# Interface mutations in an antibody Fv designed against a peptidase

The target was a peptidase: MLSEHFSESEMSCHHCGQLPAGGISGVLLDGLERLRTIVGKPIYVTNAYRCPEHNAAVGGVSNSQHVHGTAADIYVDGMGVWELANICKQIFDGVGEYYGQEFVHVDMRDNGNSTGVYLWDDQE

Starting Fv, with each chain numbered sequentially: VH: QVQLQESGAGLVKPSETLSLTCGVAGGSISGFYWSWIRQPPGKGLEWIGEISSSGIIDYNPSLKSRVTISVDTSKSQFSLKLSSVTAADTAVYYCARNDYISDDSNKIDYWGQGTLVTVSS VL: DIQMTQSPSILSASVGDRVTITCRASQSIYKHLAWYQQKPGKAPTLVIYDASTLQSGVPSRFSGTESGTEFTLTISSLQPDDFATYYCQQAFDVPYTFGQGTKLEIK

This is the structural model for those sequences.
Amino acid sequence: MLSEHFSESEMSCHHCGQLPAGGISGVLLDGLERLRTIVGKPIYVTNAYRCPEHNAAVGGVSNSQHVHGTAADIYVDGMGVWELANICKQIFDGVGEYYGQEFVHVDMRDNGNSTGVYLWDDQE
Amino acid sequence: QVQLQESGAGLVKPSETLSLTCGVAGGSISGFYWSWIRQPPGKGLEWIGEISSSGIIDYNPSLKSRVTISVDTSKSQFSLKLSSVTAADTAVYYCARNDYISDDSNKIDYWGQGTLVTVSS
Amino acid sequence: DIQMTQSPSILSASVGDRVTITCRASQSIYKHLAWYQQKPGKAPTLVIYDASTLQSGVPSRFSGTESGTEFTLTISSLQPDDFATYYCQQAFDVPYTFGQGTKLEIK
């Protein structure tokens, strides 16, 4: 286990099965654990680390937060994207609202030191 | 309005180190990547590298052995050092902001004025 | 490294003309393509990112399109302020790379 509720397996790349060389960001894991405490329900990770090859194959830029082990795509059963994202804004440096795919992207792009959240959505 | 300003010596002797600093004003240094791009006189643009406010770095492989980029968030500054310079390193050097506007996209949206650095004996 | 090839190298046109500049990537870069305008003695300025999205403050006469690895910048009715050198840049994979430029000159 990388933390109390988050395993190496769920944080590993879907295609290579590995974690990044430097491991998953401890600041990210602390944020996810804090979120887990606030929501009081399991947090499901659909995507966390993407290895460079997998990241390129899905059209991600080479400097994606997923490539650095600083991002996770998550959902919580019984919580909509808007509701989950509003909680995540209090914790993470970056928050992406993906209503079409029903997940929230969270990242620690400023290593947990952001004074304001970088927010975006897929609703254009 | 975000403003970027390059500073440093405009003349550098061959084999020495080119050193530039970029000051960031009118906006946050946090949450962005900070890039160096150069343009030899009358020629095109070459991306040198970038650094995030948290210290994540990528360098152009063609320059990686000679380049160091750093960030000082407390001073809202980032810097470039290029060692062992030759005449081929003569260029206008730009600092710029690379905004990763999502986990899958980025844009270089603010550029400094550029500063000419000449490598000559 | 991803190579970006622009055409033409020089384009002569008159005010009011519709002009098109083309950029081809050496591999798929998805939508990760930007266009920059540079006037003599000045820094480049962002015109378009993500192949077709106009940067804030850029006139609507500018547009971008993509088809596979081929990208185009179009100016629908050329204005005096639009005479400049234009660069494409792939923003997909480090090192980020630029096309060699297209100089848009008054005819």

All structures and binding effects described here were computed, and experiments would be needed to confirm them.

## The VH loops and target residues N63, R50 and W120

The first candidate, VH Y33->F + D58->E + D99->F + S102->G, was predicted to be deleterious relative to the starting design, which remained the reference. Originally, VH Y33 lay against target N63 and VH D58 hydrogen-bonded to it, while VH D99 bonded to target Y118 and VH S102 rested on target W120. The mutant could not be placed reliably on the target, so lost polar contacts were only a possible explanation.

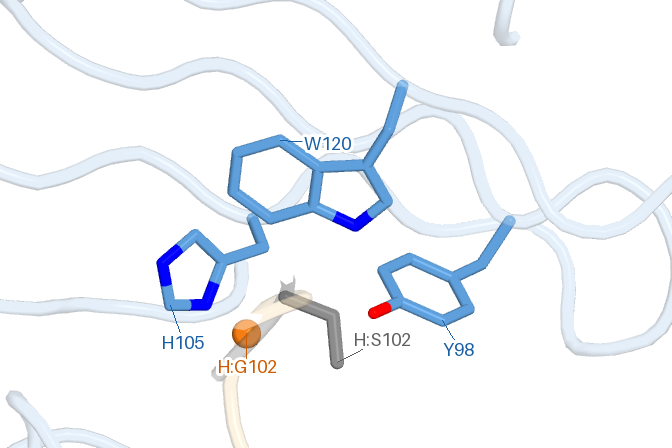
VH S102->G near target Y98, H105 and W120, with the old side chain in gray, the new one in orange and target residues in blue. Dashes in these pictures mark polar contacts in a single prediction; the text counts only contacts that most of the models share.

VH G31->H + I56->Q + S102->I + D104->T was also predicted to be deleterious and was dropped. In the reference, VH G31 grazed target R109 and D110, VH I56 and S102 met target H68 and W120, respectively, and VH D104 formed a salt bridge with target R50. Threonine lacks the charge for that bridge, but no dependable model of the complex emerged to show the new contacts.

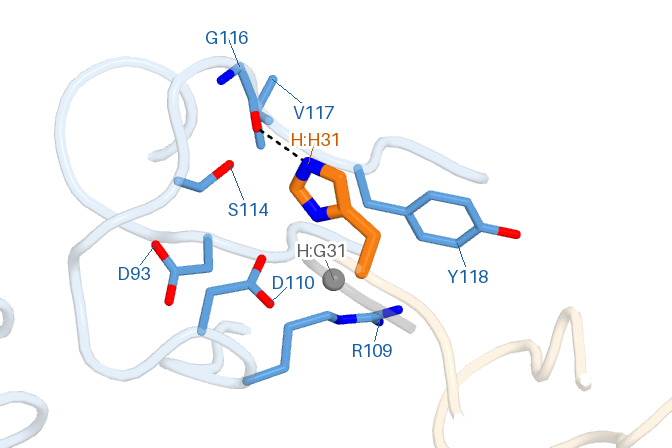
VH G31->H beside target R109, D110, V117 and Y118.

## The target's D110 loop and A56–S62 segment

For VH S30->R + VL Y30->H, the predicted effect was beneficial, and this candidate became the reference. The serine's hydrogen bond to target D110 gave way to a salt bridge, with the long arginine side chain lying along target D110 and N113. VL H30 stayed against target G59 but lacked the tyrosine's hydrogen bonds to the backbone of target A56 and A57. The charge pairing may have outweighed that loss, although neither mutation was tested alone.

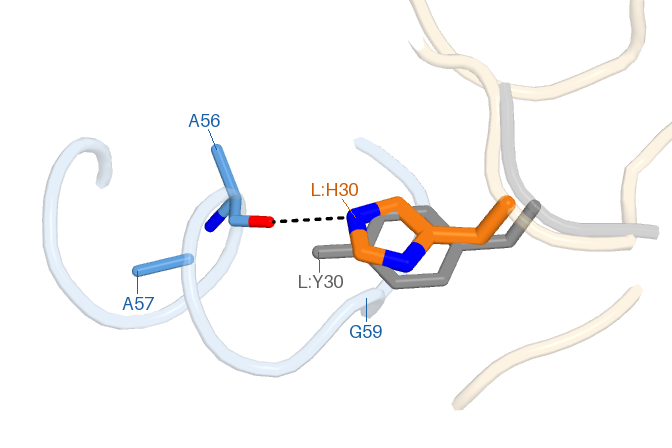
VL Y30->H next to target A56, A57 and G59.

The next candidate, VH G31->I + VL H30->Y + VL T53->K + VL F92->L, was predicted to be beneficial and replaced the reference. Where glycine had only skimmed the surface, VH I31 set a hydrophobic side chain against target V117 and Y118. The restored VL Y30 bonded to the backbone of target A57, and VL K53 came just within reach of target E124, where threonine had made no lasting contact. VL L92 gave up the phenylalanine's packing with target A56, G59 and G60 but kept the main-chain hydrogen bond to target S62.

Nearby, VH Y100 gained a bond to the backbone of target N63, and the VH I101 backbone gained one to target R109. The VH loops may thus have been better seated, though the benefit could not be assigned to any single mutation.

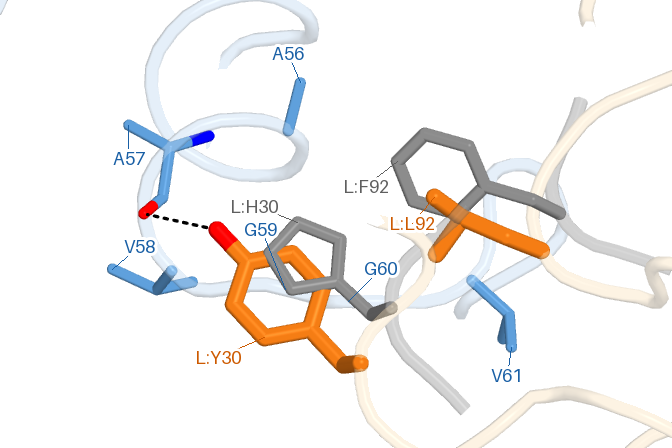
VL F92->L and VL H30->Y along target residues A56 to V61.

## The surface around target N63, Q65 and W120

A deleterious effect was predicted for VH I57->T + D58->N, which was not kept. Neither residue at VH position 57 engaged the target consistently, and both aspartate and asparagine at VH position 58 merely brushed target N63. VH Y33 and VL Y96 picked up contacts with target N63, while VL D93 lost its packing against target S62. These shifts did not clearly explain the result.

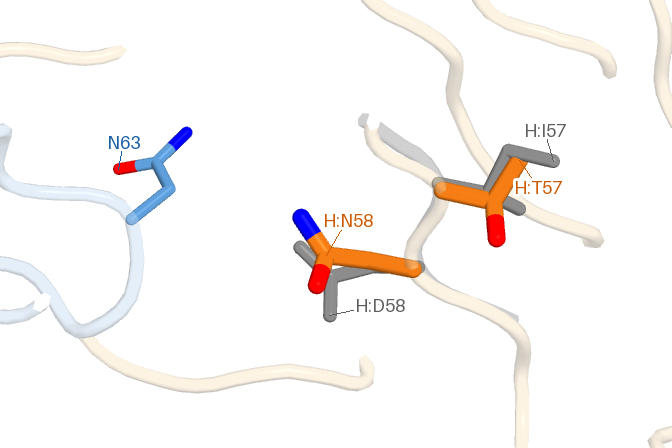
VH D58->N and VH I57->T with target N63.

VH Y100->F + N106->D was predicted to be strongly deleterious and was discarded. VH Y100 had rested against target N63 and hydrogen-bonded to the backbone of target N63 and Q65. Phenylalanine, which lacks the hydroxyl, retained only the main-chain bond to target R109. VH D106 bonded to target N63 as the asparagine had, and VL D93 lost its bond to target S62. The missing hydroxyl seemed the likelier cause, although the added negative charge could have contributed.

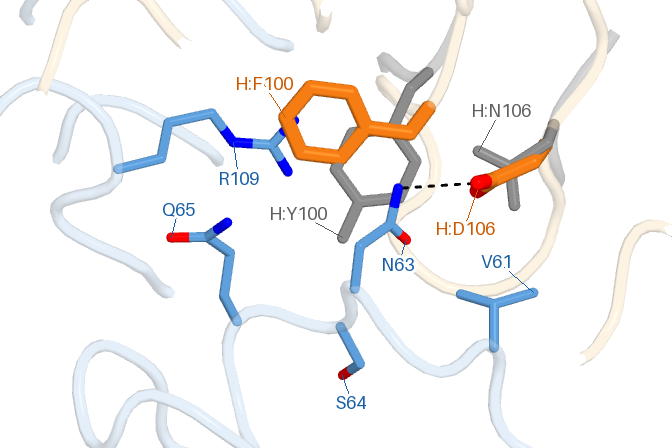
VH Y100->F and VH N106->D among target N63, Q65 and R109.

Pairing VH Y100->I + VL L92->Y gave a deleterious prediction, leaving the reference unchanged. Isoleucine likewise kept only the main-chain bond to target R109, and the neighbouring VH I101 lost its own bond to that residue. VL Y92 added packing against target G59 and G60 and a bond to the backbone of target A56, apparently without making up for the disturbed VH loop.

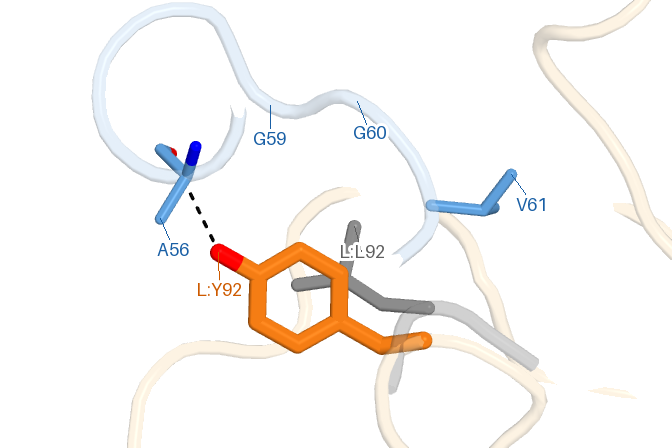
VL L92->Y facing target A56, G59, G60 and V61.

VH S53->I + S102->A was predicted to be beneficial and was carried forward as the reference. VH position 53 stayed peripheral, exchanging a glancing contact with target Y118 for one with target D110. VH A102 sat against target W120 as the serine had, and VH Y100 gained a further hydrogen bond to target Q65. A small nonpolar group may suit the indole ring better than a hydroxyl does, but the contributions of the two mutations were not separated.

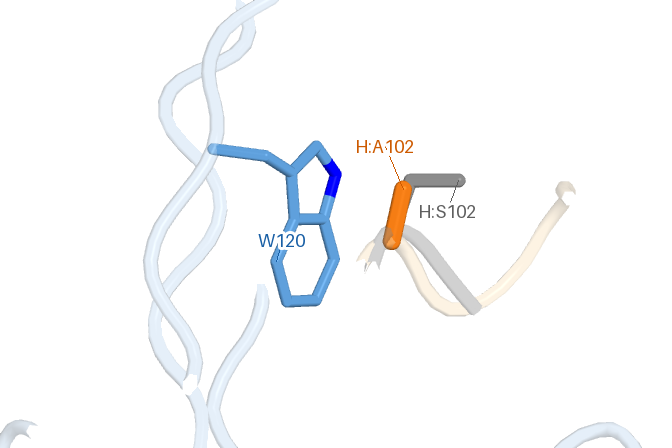
VH S102->A against target W120.

## Target H68 and the Y118–W120 strand

The prediction for VH I56->F + I101->L was strongly deleterious, and the reference stood. Phenylalanine preserved the isoleucine's contact with target H68. VH L101, however, only grazed target W120, whereas VH I101 had packed against target Y118 and bonded through its backbone to target R109. Isoleucine branches closer to the main chain than leucine does, which may have helped hold this loop in position.

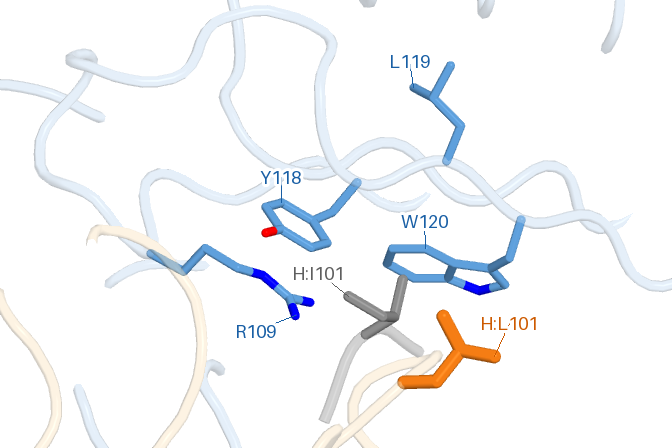
VH I101->L near target R109, Y118, L119 and W120.

VH I56->R + A102->Y was likewise predicted to be strongly deleterious and was set aside. Arginine kept the packing with target H68 and added a hydrogen bond to it. Tyrosine stayed on target W120 and reached beyond the alanine to bond with target E124. Despite these additions, VH Y100 lost a bond to target Q65. The larger side chains may have displaced the loop or been costly to remove from water, but the contacts did not account for the size of the effect.

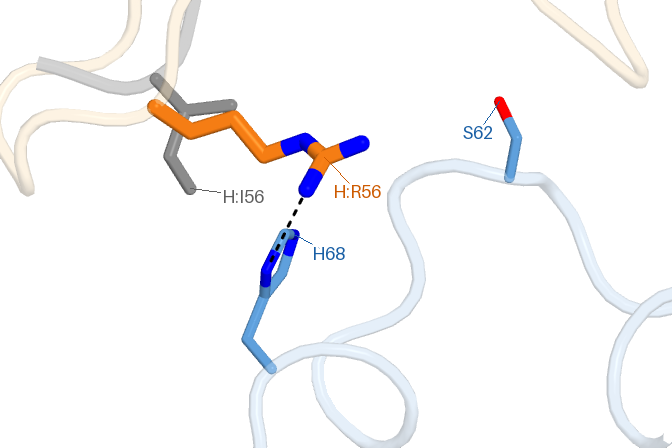
VH I56->R beside target S62 and H68.

## The flanks at target G59 and D110

On the light chain, VL Y30->S + L92->Y was predicted to be strongly deleterious and was not adopted. Serine still met target G59, as the tyrosine had. VL Y92 kept the leucine's main-chain bond to target S62 and again added contacts with target A56, G59 and G60. No lost interaction explained the outcome, though serine offers much less surface than an aromatic ring for covering exposed glycine backbone.

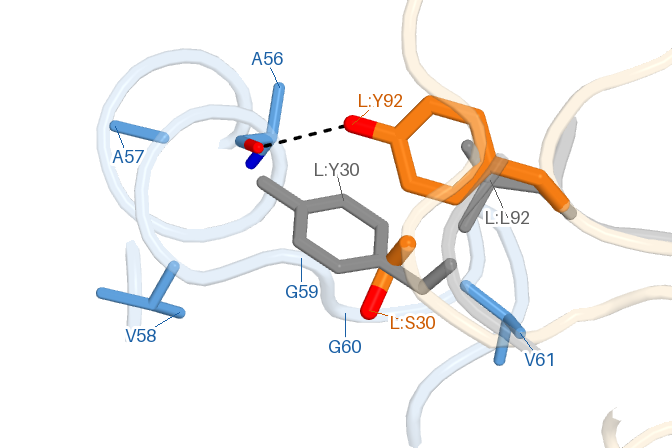
VL L92->Y and VL Y30->S alongside target residues A56 to V61.

A strongly deleterious effect was predicted for VH R30->S + I31->Y + I53->S + A102->S, so the reference was retained. VH S30 forfeited the salt bridge with target D110, although VH S53 now hydrogen-bonded to that residue, and VH S102 remained on target W120. VH Y31 spread beyond the isoleucine's footprint, bonding to target S114 and the backbone of target G116 and V117. Meanwhile, VH Y100 lost bonds to target N63 and Q65, and VH I101 lost its bond to target R109. Gains at the edge appeared to come at the expense of the centre.

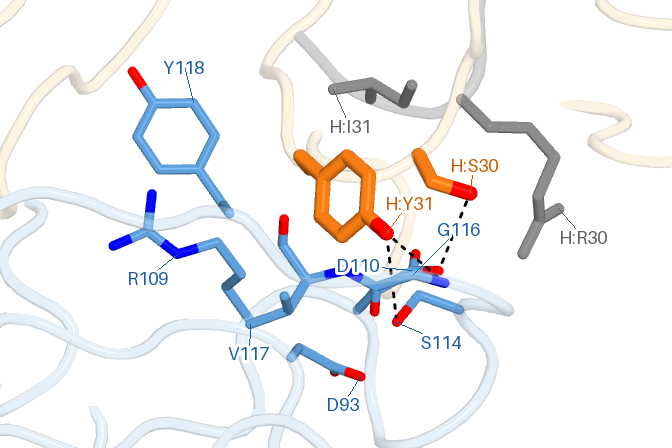
VH I31->Y and VH R30->S near target D110, S114, G116, V117 and Y118.

The candidate VH I31->G + D58->N was predicted to be deleterious and was dropped. Glycine made backbone bonds to target R109 and D110, but surrendered the isoleucine's packing with target V117 and Y118 and its backbone bond to the latter. VH N58 brushed target N63, where aspartate had no stable contact, and VH Y100 lost a bond to target Q65. The result was consistent with a useful hydrophobic contact at VH position 31, but VH D58->N had also appeared in an earlier deleterious candidate.

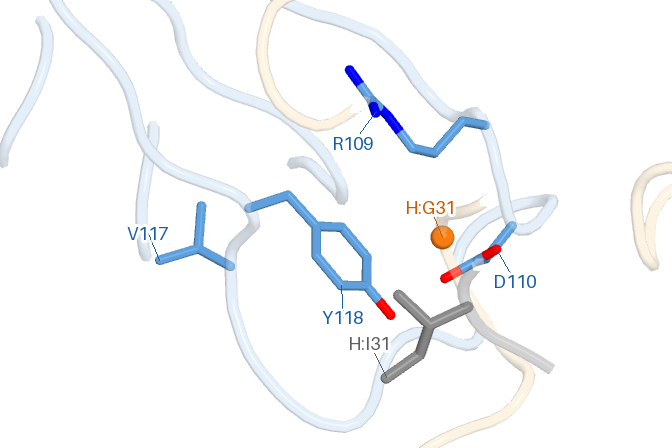
VH I31->G with target R109, D110, V117 and Y118.

## The VH CDR3 loop at target Q65 and R109

VH R30->Q + VH Y100->F + VH A102->S + VL Y30->R was predicted to be strongly deleterious and did not replace the reference. Neutral VH Q30 traded the salt bridge with target D110 for a backbone bond to target Y118. VH F100 lay against target V61 and N63 without the tyrosine's bonds to target N63 and Q65. VH S102 and VL R30 maintained the contacts with target W120 and G59, respectively, making the lost polar interactions the more plausible cause.

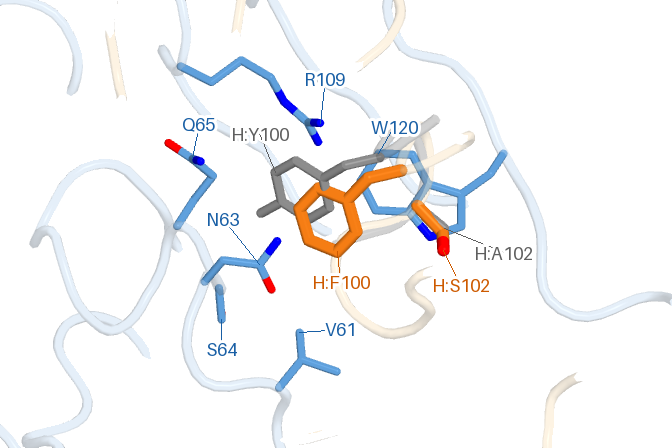
VH Y100->F and VH A102->S among target V61, N63, Q65, R109 and W120.

For VH R30->K + VH Y100->F + VH A102->G + VL V94->G, the predicted effect was deleterious, and the reference held. Although positively charged, lysine did not reproduce the arginine's salt bridge with target D110, bonding instead through its backbone to target Y118. VH F100 again lacked the hydroxyl's bonds, and VH G102 exchanged packing against target W120 for a backbone bond to target R109. VL G94 preserved the valine's bond to target S62, which required no side chain.

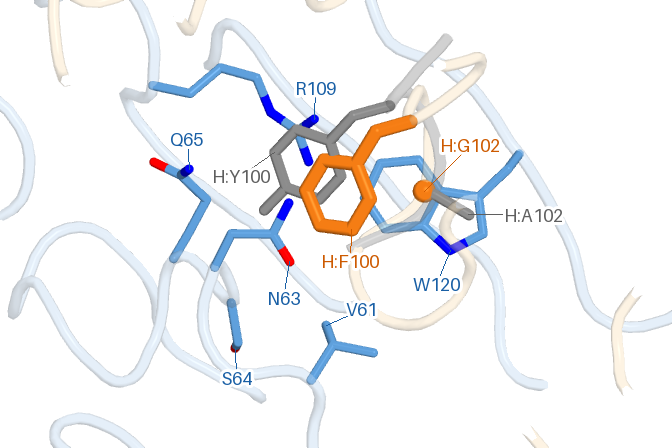
VH Y100->F and VH A102->G near target N63, Q65, R109 and W120.

## The interface as a whole

The best design carried VH S30->R + G31->I + S53->I + S102->A together with VL T53->K + F92->L. Relative to the start, this set was predicted to be strongly beneficial.

Its sequences were: VH: QVQLQESGAGLVKPSETLSLTCGVAGGSIRIFYWSWIRQPPGKGLEWIGEISISGIIDYNPSLKSRVTISVDTSKSQFSLKLSSVTAADTAVYYCARNDYIADDSNKIDYWGQGTLVTVSS VL: DIQMTQSPSILSASVGDRVTITCRASQSIYKHLAWYQQKPGKAPTLVIYDASKLQSGVPSRFSGTESGTEFTLTISSLQPDDFATYYCQQALDVPYTFGQGTKLEIK

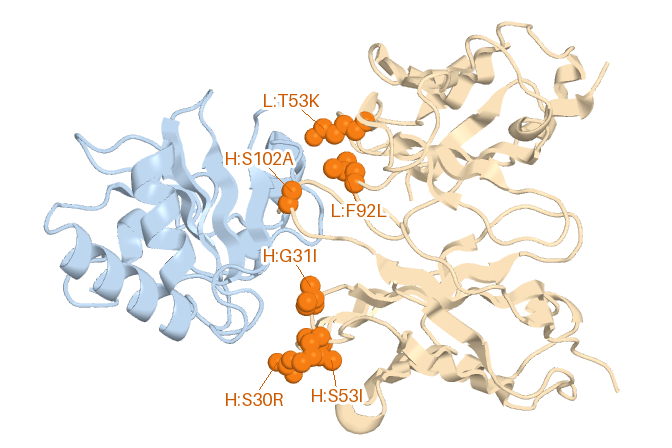
The whole final complex, with the target in pale blue, the binder in pale orange and side chains that differ from the start as orange spheres.

Because mutations were always tested in groups, preferences at single positions remained inferences. At the centre, the predictions favored tyrosine at VH 100 to bond with target N63 and Q65, isoleucine at VH 101 against target Y118, and a small alanine at VH 102 against target W120. The polar VH D103 and N106 supported these by bonding to target N63–Q65. On the flanks, the predictions favored arginine at VH 30 opposite target D110, and aliphatic side chains at VH 31, against target V117 and Y118, and at VH 56, against target H68. VL Y30 and H32 covered target G59 with their rings, while VL L92, D93 and V94 held target S62, largely through the main chain.

The predictions disfavored combinations that replaced VH R30, I31, I56, D58, Y100 or I101, put a bulky residue or glycine at VH 102, or introduced tyrosine at VL 92. Overall, they favored preserving the hydrogen bonds of VH Y100 and I101 over adding contacts at the edge of the site.